# Side-chain swaps in a minibinder against a putative gamma-glutamylcyclotransferase

The target was a putative gamma-glutamylcyclotransferase from Arthrodermataceae.

Target sequence: MAEQTKSHIADPPTGLYFFYGTLMDPTLLVQLLHLDKLPDLRPASIKGYKFKLWGPYPALLDDEHDDSAVIEGAVYNVETVEHAHALANYETKNYTTGTTTAYYSDGQQPETGQVTIYVFAGNRSDLTEGDFNLERWMKMMGRGKVLDDLAAKKAGSAKKPESS

Starting binder: QKKEEEKEKLLKKLLDLMPEAKGAEDNPEEFEKLMEKLEKLISKLEELMSENEEDGPLPLMLSKEQAVKLFKLLQKFEKFKKEKKKEQ

Folding the sequences together gives this model.
């Protein structure tokens, strides 16, 4: 039987992925991968990538190097080929996979490991300078209520509702 | 499902304004008309999202390419709003 979902990457790897952008939102992973519950991601960093923006999205460059750069993110274990294709489809042909070392910051074992990352593969002239902020992106894309629900679960605080 | 289809139609209309906005950059009257159109569509989208306490799967409705196009259009809209406030 043909796979249900196909992408621009013929054989996307399964296993550990480092996310540094919108896929750090666990609710987005639930939606894209049809998960039964919120996944746990391990906080981590990677080193040496040049960071740019493609519109509101972060974009790492793998053919330029910045030895002083540290990119914060999180690691998720992609368990199935179908999930790997779903992520590739979400990333579009403007991103492709690479491999690097993640450095975990949660005090758990292993403290480092090889991970898959998405690097920018689109038109370099479309890139701009700037920073990525997940909360800002979530609000911009209409996920502000999701953000409030996640914040309430983690800290027990509530945001003041806006009046009409 | 009905509200999801309405969101998709509004988003498609917003994305369709991008070529018109790019072509109208040199014509202030046409640009202003397009930005007023954009304001109405954004207001309708915000209303739909506010009425529906379930956040829709907006990222699943837009590809990253479409989201980048929308992002660029919203930046032009925000610049337009700033310029209108200064003129008051």
């Amino acid at each position: 039987m043909a796979e249900q979902t196909k992408s621009h990457i013929a054989d996307p790897p399964t296993g550990l992925y480092f996310f540094y952008g919108t896929l750090m939102d666990p609710t987005l992973l639930v939606q894209l991968l049809h998960l039964d519950k919120l996944p746990d991601l391990r906080p981590a960093s990677i080193k040496g990538y040049k960071f740019k923006l493609w519109g509101p999205y972060p974009a790492l460059l793998d053919d330029e190097h910045d030895d002083s750069a540290v990119i914060e993110g999180a690691v998720y274990n992609v368990e199935t080929v179908e999930h790997a294709h779903a992520l590739a489809n979400y990333e579009t042909k403007n991103y492709t996979t690479g491999t690097t070392t993640a450095y975990y910051s949660d005090g758990q074992q292993p403290e480092t490991g090889q991970v898959t990352i998405y690097v920018f593969a689109g038109n370099r002239s479309d890139l701009t300078e700037g920073d990525f902020n997940l909360e800002r992106w979530m609000k911009m894309m209409g996920r502000g209520k999701v953000l409030d629900d996640l914040a309430a679960k983690k800290a027990g605080s509530a945001k003041k509702p806006e009046s009409s | 499902q009905k509200k999801e289809e309405e969101k998709e139609k509004l988003l498609k209309k917003l994305l369709d304004l991008m070529p018109e906005a790019k072509g109208a950059e040199d014509n202030p009257e046409e640009f202003e008309k397009l930005m007023e159109k954009l304001e109405k569509l954004i207001s309708k989208l915000e209303e739909l999202m506010s009425e529906n306490e379930e956040d829709g799967p907006l990222p699943l409705m837009l590809s990253k390419e479409q989201a980048v196009k929308l992002f660029k259009l919203l930046q032009k809209f925000e610049k337009f709003k700033k310029e209108k406030k200064k003129e008051q």

All structures and outcomes here came from modelling, and none was tested at the bench.

## Step 1

With Pro57→Tyr + Lys64→Met + Phe71→Ile in the binder, predicted binding went down. Lys64, on helix 3, had lain against the target's Trp54, Tyr57 and Tyr90 and formed a salt bridge with Glu91. Methionine kept the greasy stem but not the charge, one plausible cause among three swaps. The variant could not be placed reliably.

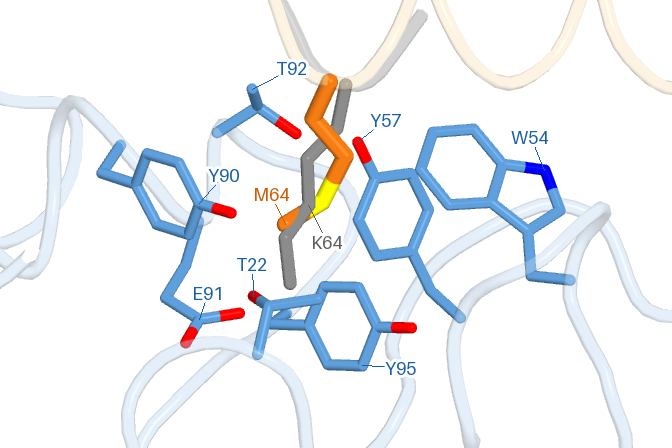
Lys64→Met near the target's Trp54, Tyr57 and Glu91, with the old side chain gray, the new one orange and target residues blue. The close-ups each come from a single predicted structure, whose polar contacts are dashed; the text goes by what most predictions agree on, which may be fewer bonds.

## Step 2

Asp55→Glu + Lys64→Trp + Val68→Phe was expected to weaken the complex greatly, and gave no trustworthy pose. Loop residue Asp55 had hydrogen-bonded to the target backbone at Lys145 and Val146, while Val68 had sat against the target's Trp54, Gly55 and Tyr57. Two new rings may have crowded that aromatic patch.

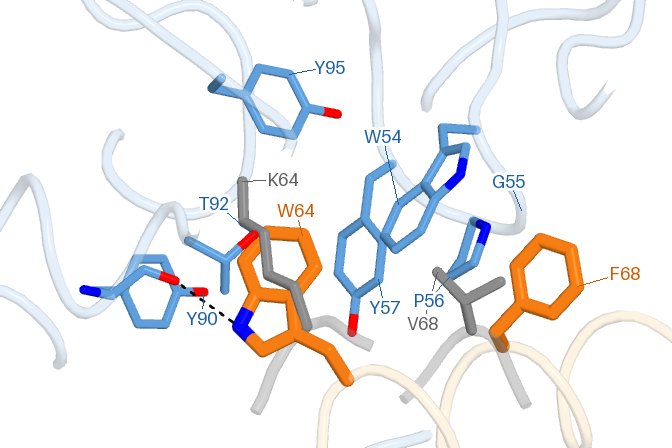
Lys64→Trp + Val68→Phe by the target's Trp54, Tyr57 and Tyr90.

## Step 3

The Glu53→Pro + Ala67→Leu change seemed to do little in the model and was not kept. Leu67 met the target's Tyr57, as alanine had, while Pro53 gave up the contact with its Lys145. The binder shifted, gaining a salt bridge from Glu46 to the target's Arg143 but losing loop contacts, perhaps an even trade.

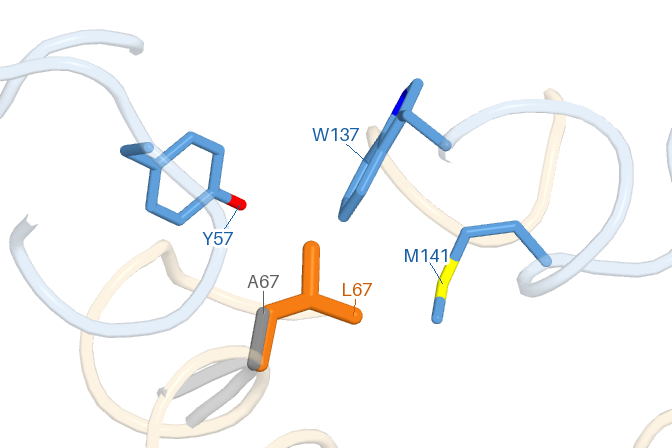
Ala67→Leu near the target's Tyr57, Trp137 and Met141.

## Step 4

Glu65→Lys + Phe71→Met probably left the binder holding less tightly, with its modelled position uncertain. Glu65 had paired with the target's Lys93 and hydrogen-bonded to Asn94, so reversing its charge could have brought repulsion. Methionine also removed the ring that had covered the target's Gly55, Pro56 and Met140.

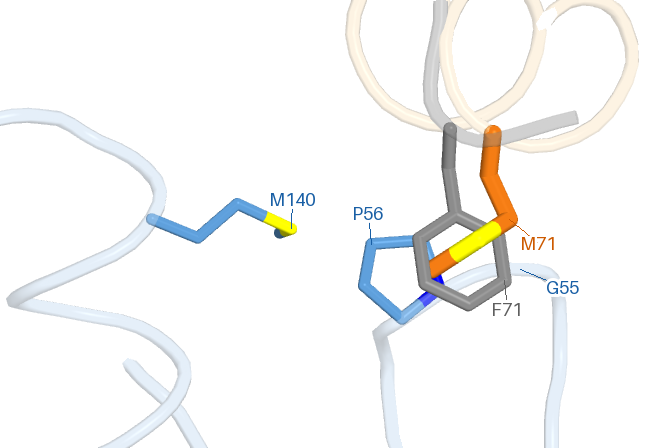
Phe71→Met by the target's Gly55, Pro56 and Met140.

## Step 5

For the Pro57→Arg + Lys64→Val variant, predicted affinity declined sharply, and no dependable pose emerged. Pro57 had only grazed the target's Gln31, making Lys64 the likelier loss: short, branched valine had neither the reach nor the charge to pair with the target's Glu91.

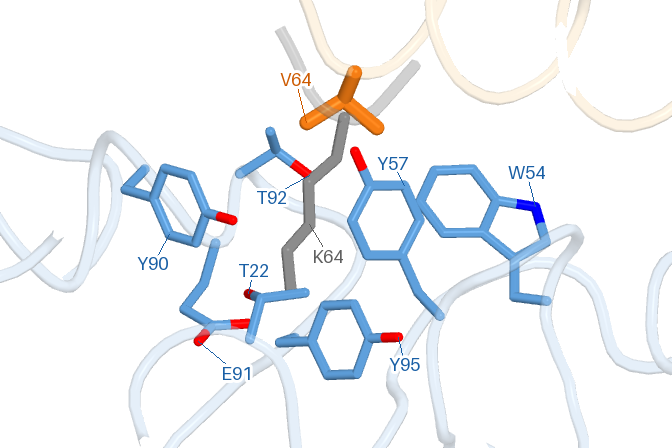
Lys64→Val among the target's Trp54, Tyr57, Tyr90 and Glu91.

## Step 6

With Leu62→Ala + Lys64→Arg + Glu65→Ala, predicted binding fell steeply and the placement became unreliable. Leu62 had merely brushed the target's Met141. Arginine preserved the charge at 64, but alanine removed the acid facing the target's Lys93, so arginine could not be judged alone.

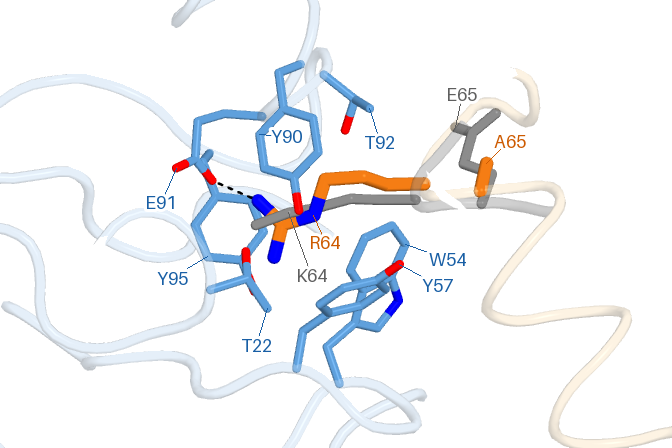
Lys64→Arg + Glu65→Ala near the target's Trp54, Tyr57 and Glu91.

## Step 7

Pro59→Trp + Lys64→Asp was expected to weaken the complex severely, and the model found no convincing arrangement. Loop residue Pro59 had nestled against the target's Leu28, Trp137 and Arg143, where tryptophan may have been too large. Aspartate also put a negative charge where lysine had paired with the target's Glu91.

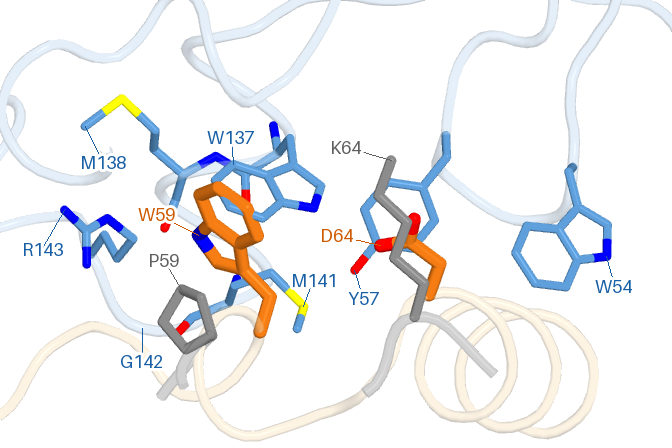
Lys64→Asp + Pro59→Trp, laid onto the earlier design's pose, near the target's Trp54, Tyr57, Trp137 and Arg143.

## Step 8

The Glu53→Gln + Lys64→Ser change seemed to hurt predicted binding. Of lysine's target partners, Ser64 retained only Trp54, losing both tyrosines and the Glu91 salt bridge. Gln53 left the target's Lys145, and the binder shifted. A few new contacts elsewhere apparently did not compensate.

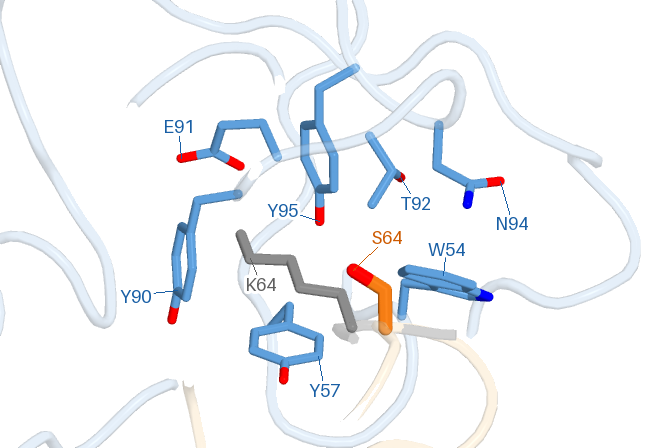
Lys64→Ser by the target's Trp54, Tyr57, Tyr90 and Glu91.

## Step 9

Glu53→Tyr + Lys72→Arg probably left the modelled grip about as tight, and was not kept. Tyr53 lay against the target's Lys145 and Val146, and Arg72 hydrogen-bonded to the backbone of its Asp126. The binder's Asp55 lost Val146, however, which may have offset those gains.

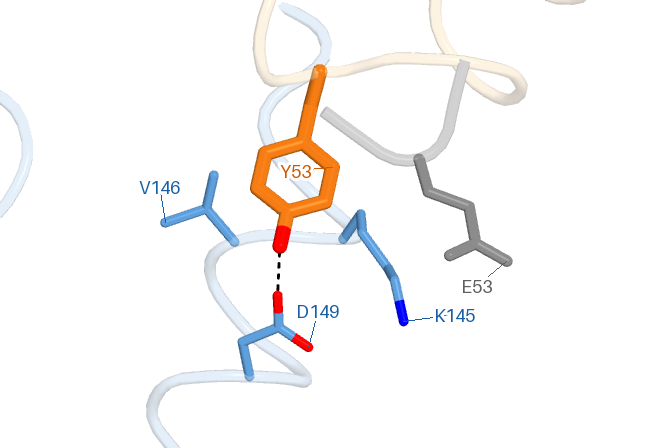
Glu53→Tyr near the target's Lys145, Val146 and Asp149, with the old binder laid onto the new pose.

## Step 10

For the Lys64→Arg + Glu65→Arg + Phe71→Met variant, predicted affinity dropped steeply, leaving no reliable pose. Arg65 put a positive charge where glutamate had paired with the target's Lys93, and the ring at 71 was gone again. Either could have mattered as much as the arginine at 64.

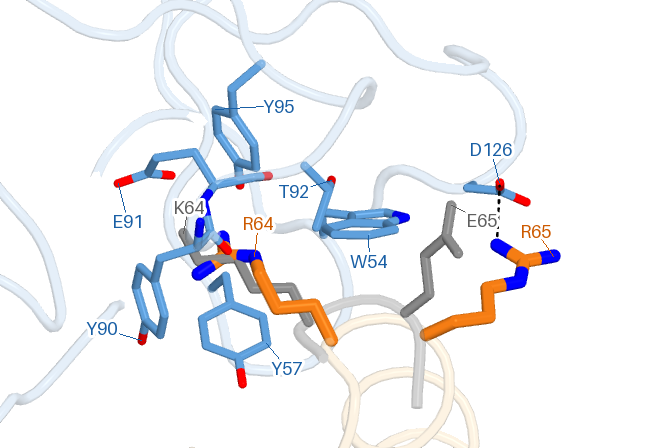
Lys64→Arg + Glu65→Arg near the target's Trp54, Tyr57 and Glu91.

## Step 11

With Pro57→Gly + Lys72→Asn, predicted binding went up, and this became the best design so far. Gly57 skimmed the target's Gln31, as proline had, and Asn72 traded a faint contact with its Asp126 for one with Gly55. These contacts did not explain the gain, though glycine may have let the loop relax.

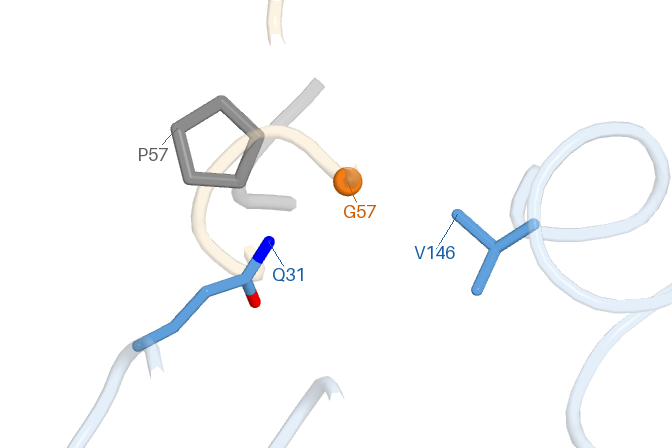
Pro57→Gly near the target's Gln31 and Val146, with the old binder laid onto the new pose.

## Step 12

Glu53→Lys + Leu58→Glu + Val68→Thr, made on that new design, was expected to weaken the complex. Lys53 lost the salt bridge that glutamate had by then formed with the target's Lys145. Thr68, valine-shaped but polar, kept the target's Trp54 and lost Gly55 and Tyr57. A new contact between Glu58 and the target's Gln31 apparently did not make up for these losses.

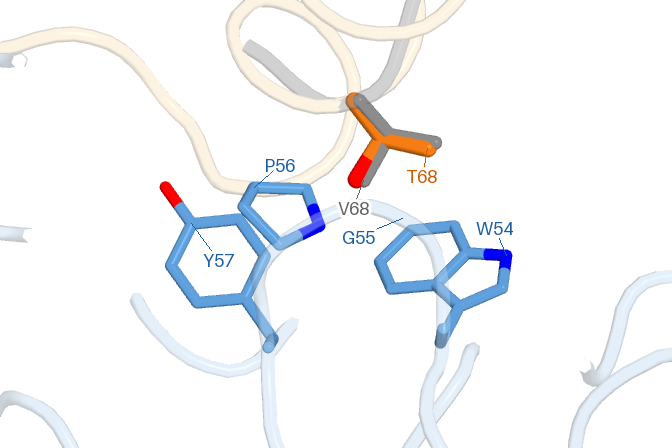
Val68→Thr by the target's Trp54, Gly55 and Tyr57.

## Step 13

The Glu65→Met + Val68→Ala change seemed to hurt predicted binding badly, and the pose became uncertain. Both original residues had leaned on the target's Trp54. Methionine could not supply the salt bridge to its Lys93, and alanine offered the aromatic patch less surface, so both swaps may have contributed.

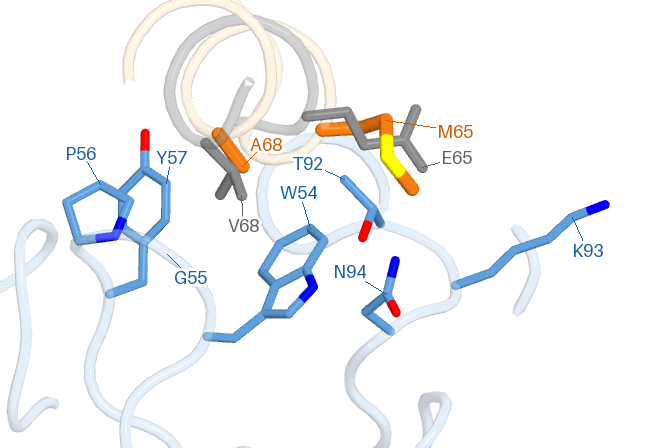
Val68→Ala + Glu65→Met near the target's Trp54, Tyr57, Lys93 and Asn94.

## Step 14

Glu54→Asp + Phe71→Leu probably loosened the binder's modelled hold. Neither acid at loop position 54 touched the target consistently. Leu71 kept the target's Pro56 but lost Gly55 and Met140, and the binder shifted, suggesting that a flat ring spanned this surface better than a branched chain.

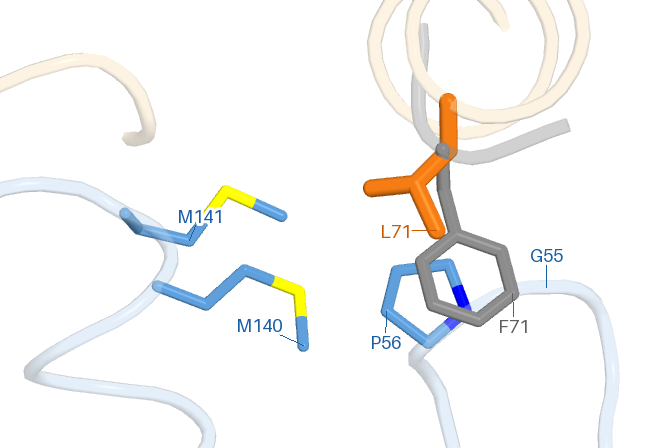
Phe71→Leu by the target's Gly55, Pro56 and Met140.

## Step 15

For the Glu46→Met + Phe71→Tyr variant, predicted affinity improved, and both swaps were carried forward. Tyr71 preserved the ring's contacts with the target's Gly55, Pro56 and Met140. On helix 2, Glu46 had only brushed the target, whereas Met46 settled against its Met141 and Gly142. That nonpolar contact may have helped, though neither swap was tried alone.

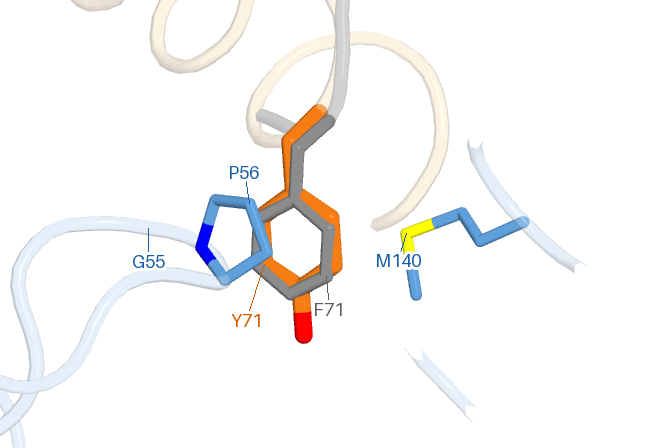
Phe71→Tyr by the target's Gly55, Pro56 and Met140.

## Step 16

With Gly56→Lys + Leu60→Phe + Ala67→Leu added, predicted binding rose, giving a new best design so far. Lys56 kept the backbone hydrogen bond to the target's Arg143 and added a contact with Gln31. Phe60 presented a broader face to leucine's target partners, Leu28, Gln31 and Leu32. Position 67 switched from the target's Tyr57 to Met141. Fuller packing was a plausible cause, but the credit could not be divided.

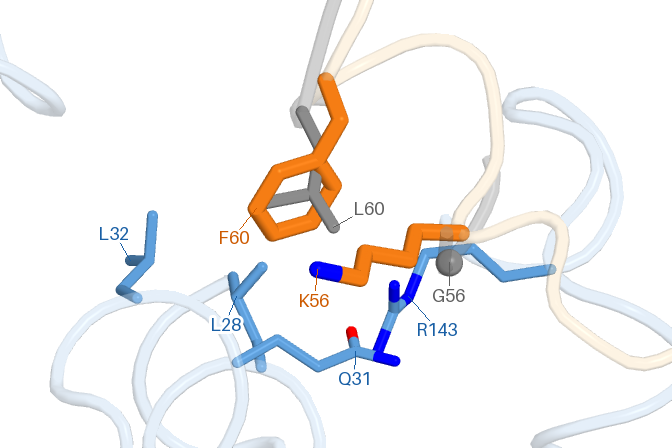
Leu60→Phe + Gly56→Lys near the target's Leu28, Gln31, Leu32 and Arg143.

## Step 17

Asp55→Gly + Val68→Ala was expected to weaken that complex greatly. Ala68 kept the target's Trp54 but lost Tyr57. Asp55 no longer had a steady contact, yet glycine there seemed to rearrange the loop: Gly55 took over Lys56's backbone hydrogen bond to the target's Arg143, and Leu58 lost its backbone bond to the target's Met141.

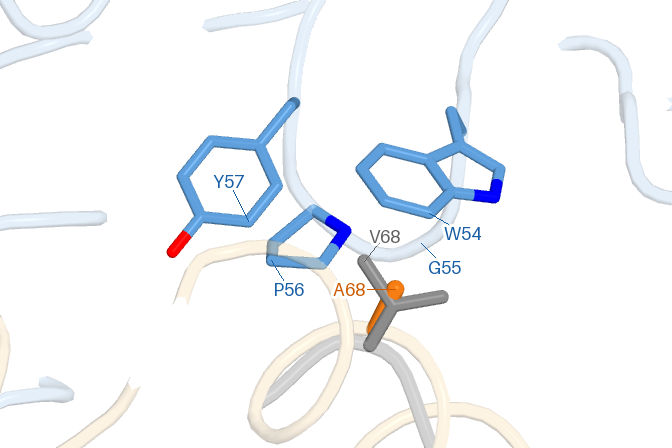
Val68→Ala by the target's Trp54, Gly55, Pro56 and Tyr57.

## Step 18

The Asn27→Asp + Met49→Val + Val68→Ala change seemed to hurt predicted binding and was dropped. Position 27 made no lasting contact either way, and Val49 took over the target's Gly142 from Met46. Ala68 again lost the target's Tyr57, although Leu67 picked it up. The milder decline suggested that the loop swap had added to the damage in step 17.

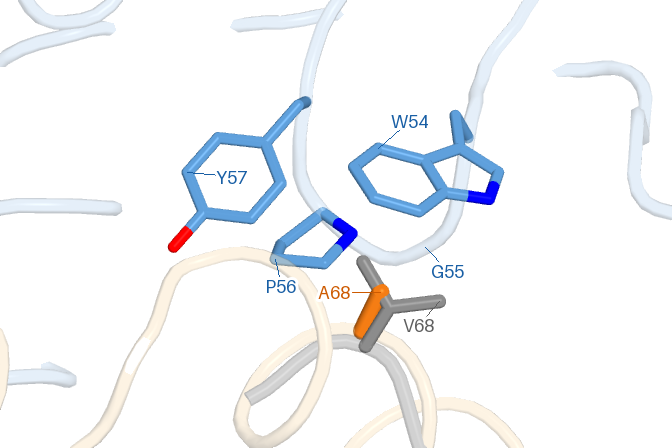
Val68→Ala near the target's Trp54 and Tyr57.

## What the target wants

The best design overall came from step 16. It carried Glu46→Met + Gly56→Lys + Pro57→Gly + Leu60→Phe + Ala67→Leu + Phe71→Tyr + Lys72→Asn, and was predicted to bind far better than the start, with a confidently modelled interface.

Final binder: QKKEEEKEKLLKKLLDLMPEAKGAEDNPEEFEKLMEKLEKLISKLMELMSENEEDKGLPFMLSKEQLVKLYNLLQKFEKFKKEKKKEQ

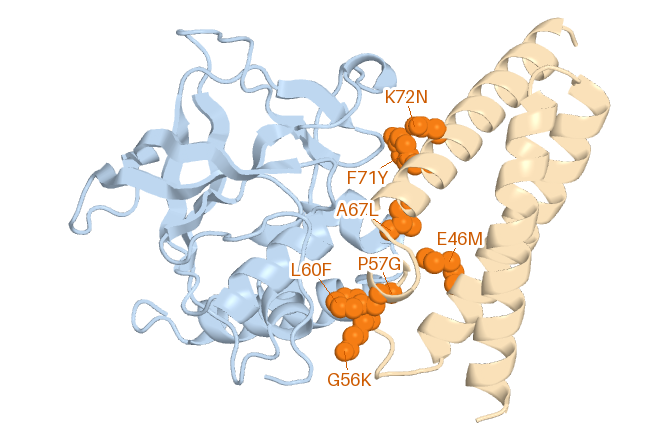
The whole final complex, with the target pale blue, the binder pale orange and side chains that differ from the start as orange spheres.

On helix 3, the predictions favored Lys64 crossing the target's Trp54, Tyr57 and Tyr90 to pair with Glu91, and an acidic Glu65 facing its Lys93. They also favored a compact, nonpolar Val68 against the target's Trp54 and Tyr57, and an aromatic ring at 71 over its Gly55, Pro56 and Met140.

In the loop, they favored Pro59 against the target's Trp137, a large hydrophobe at 60 against its Leu28 and Leu32, and backbone hydrogen bonds from 56 and 58 to its Arg143 and Met141. Nonpolar Leu67 and Met46 covered the target's Met141 and Gly142.

The changes to avoid were replacing Lys64, Glu65 or Val68, removing the ring at 71, and perhaps enlarging Pro59 or altering Asp55. Every such variant was predicted to bind worse, although the swaps always came in groups, so each preference remained an inference.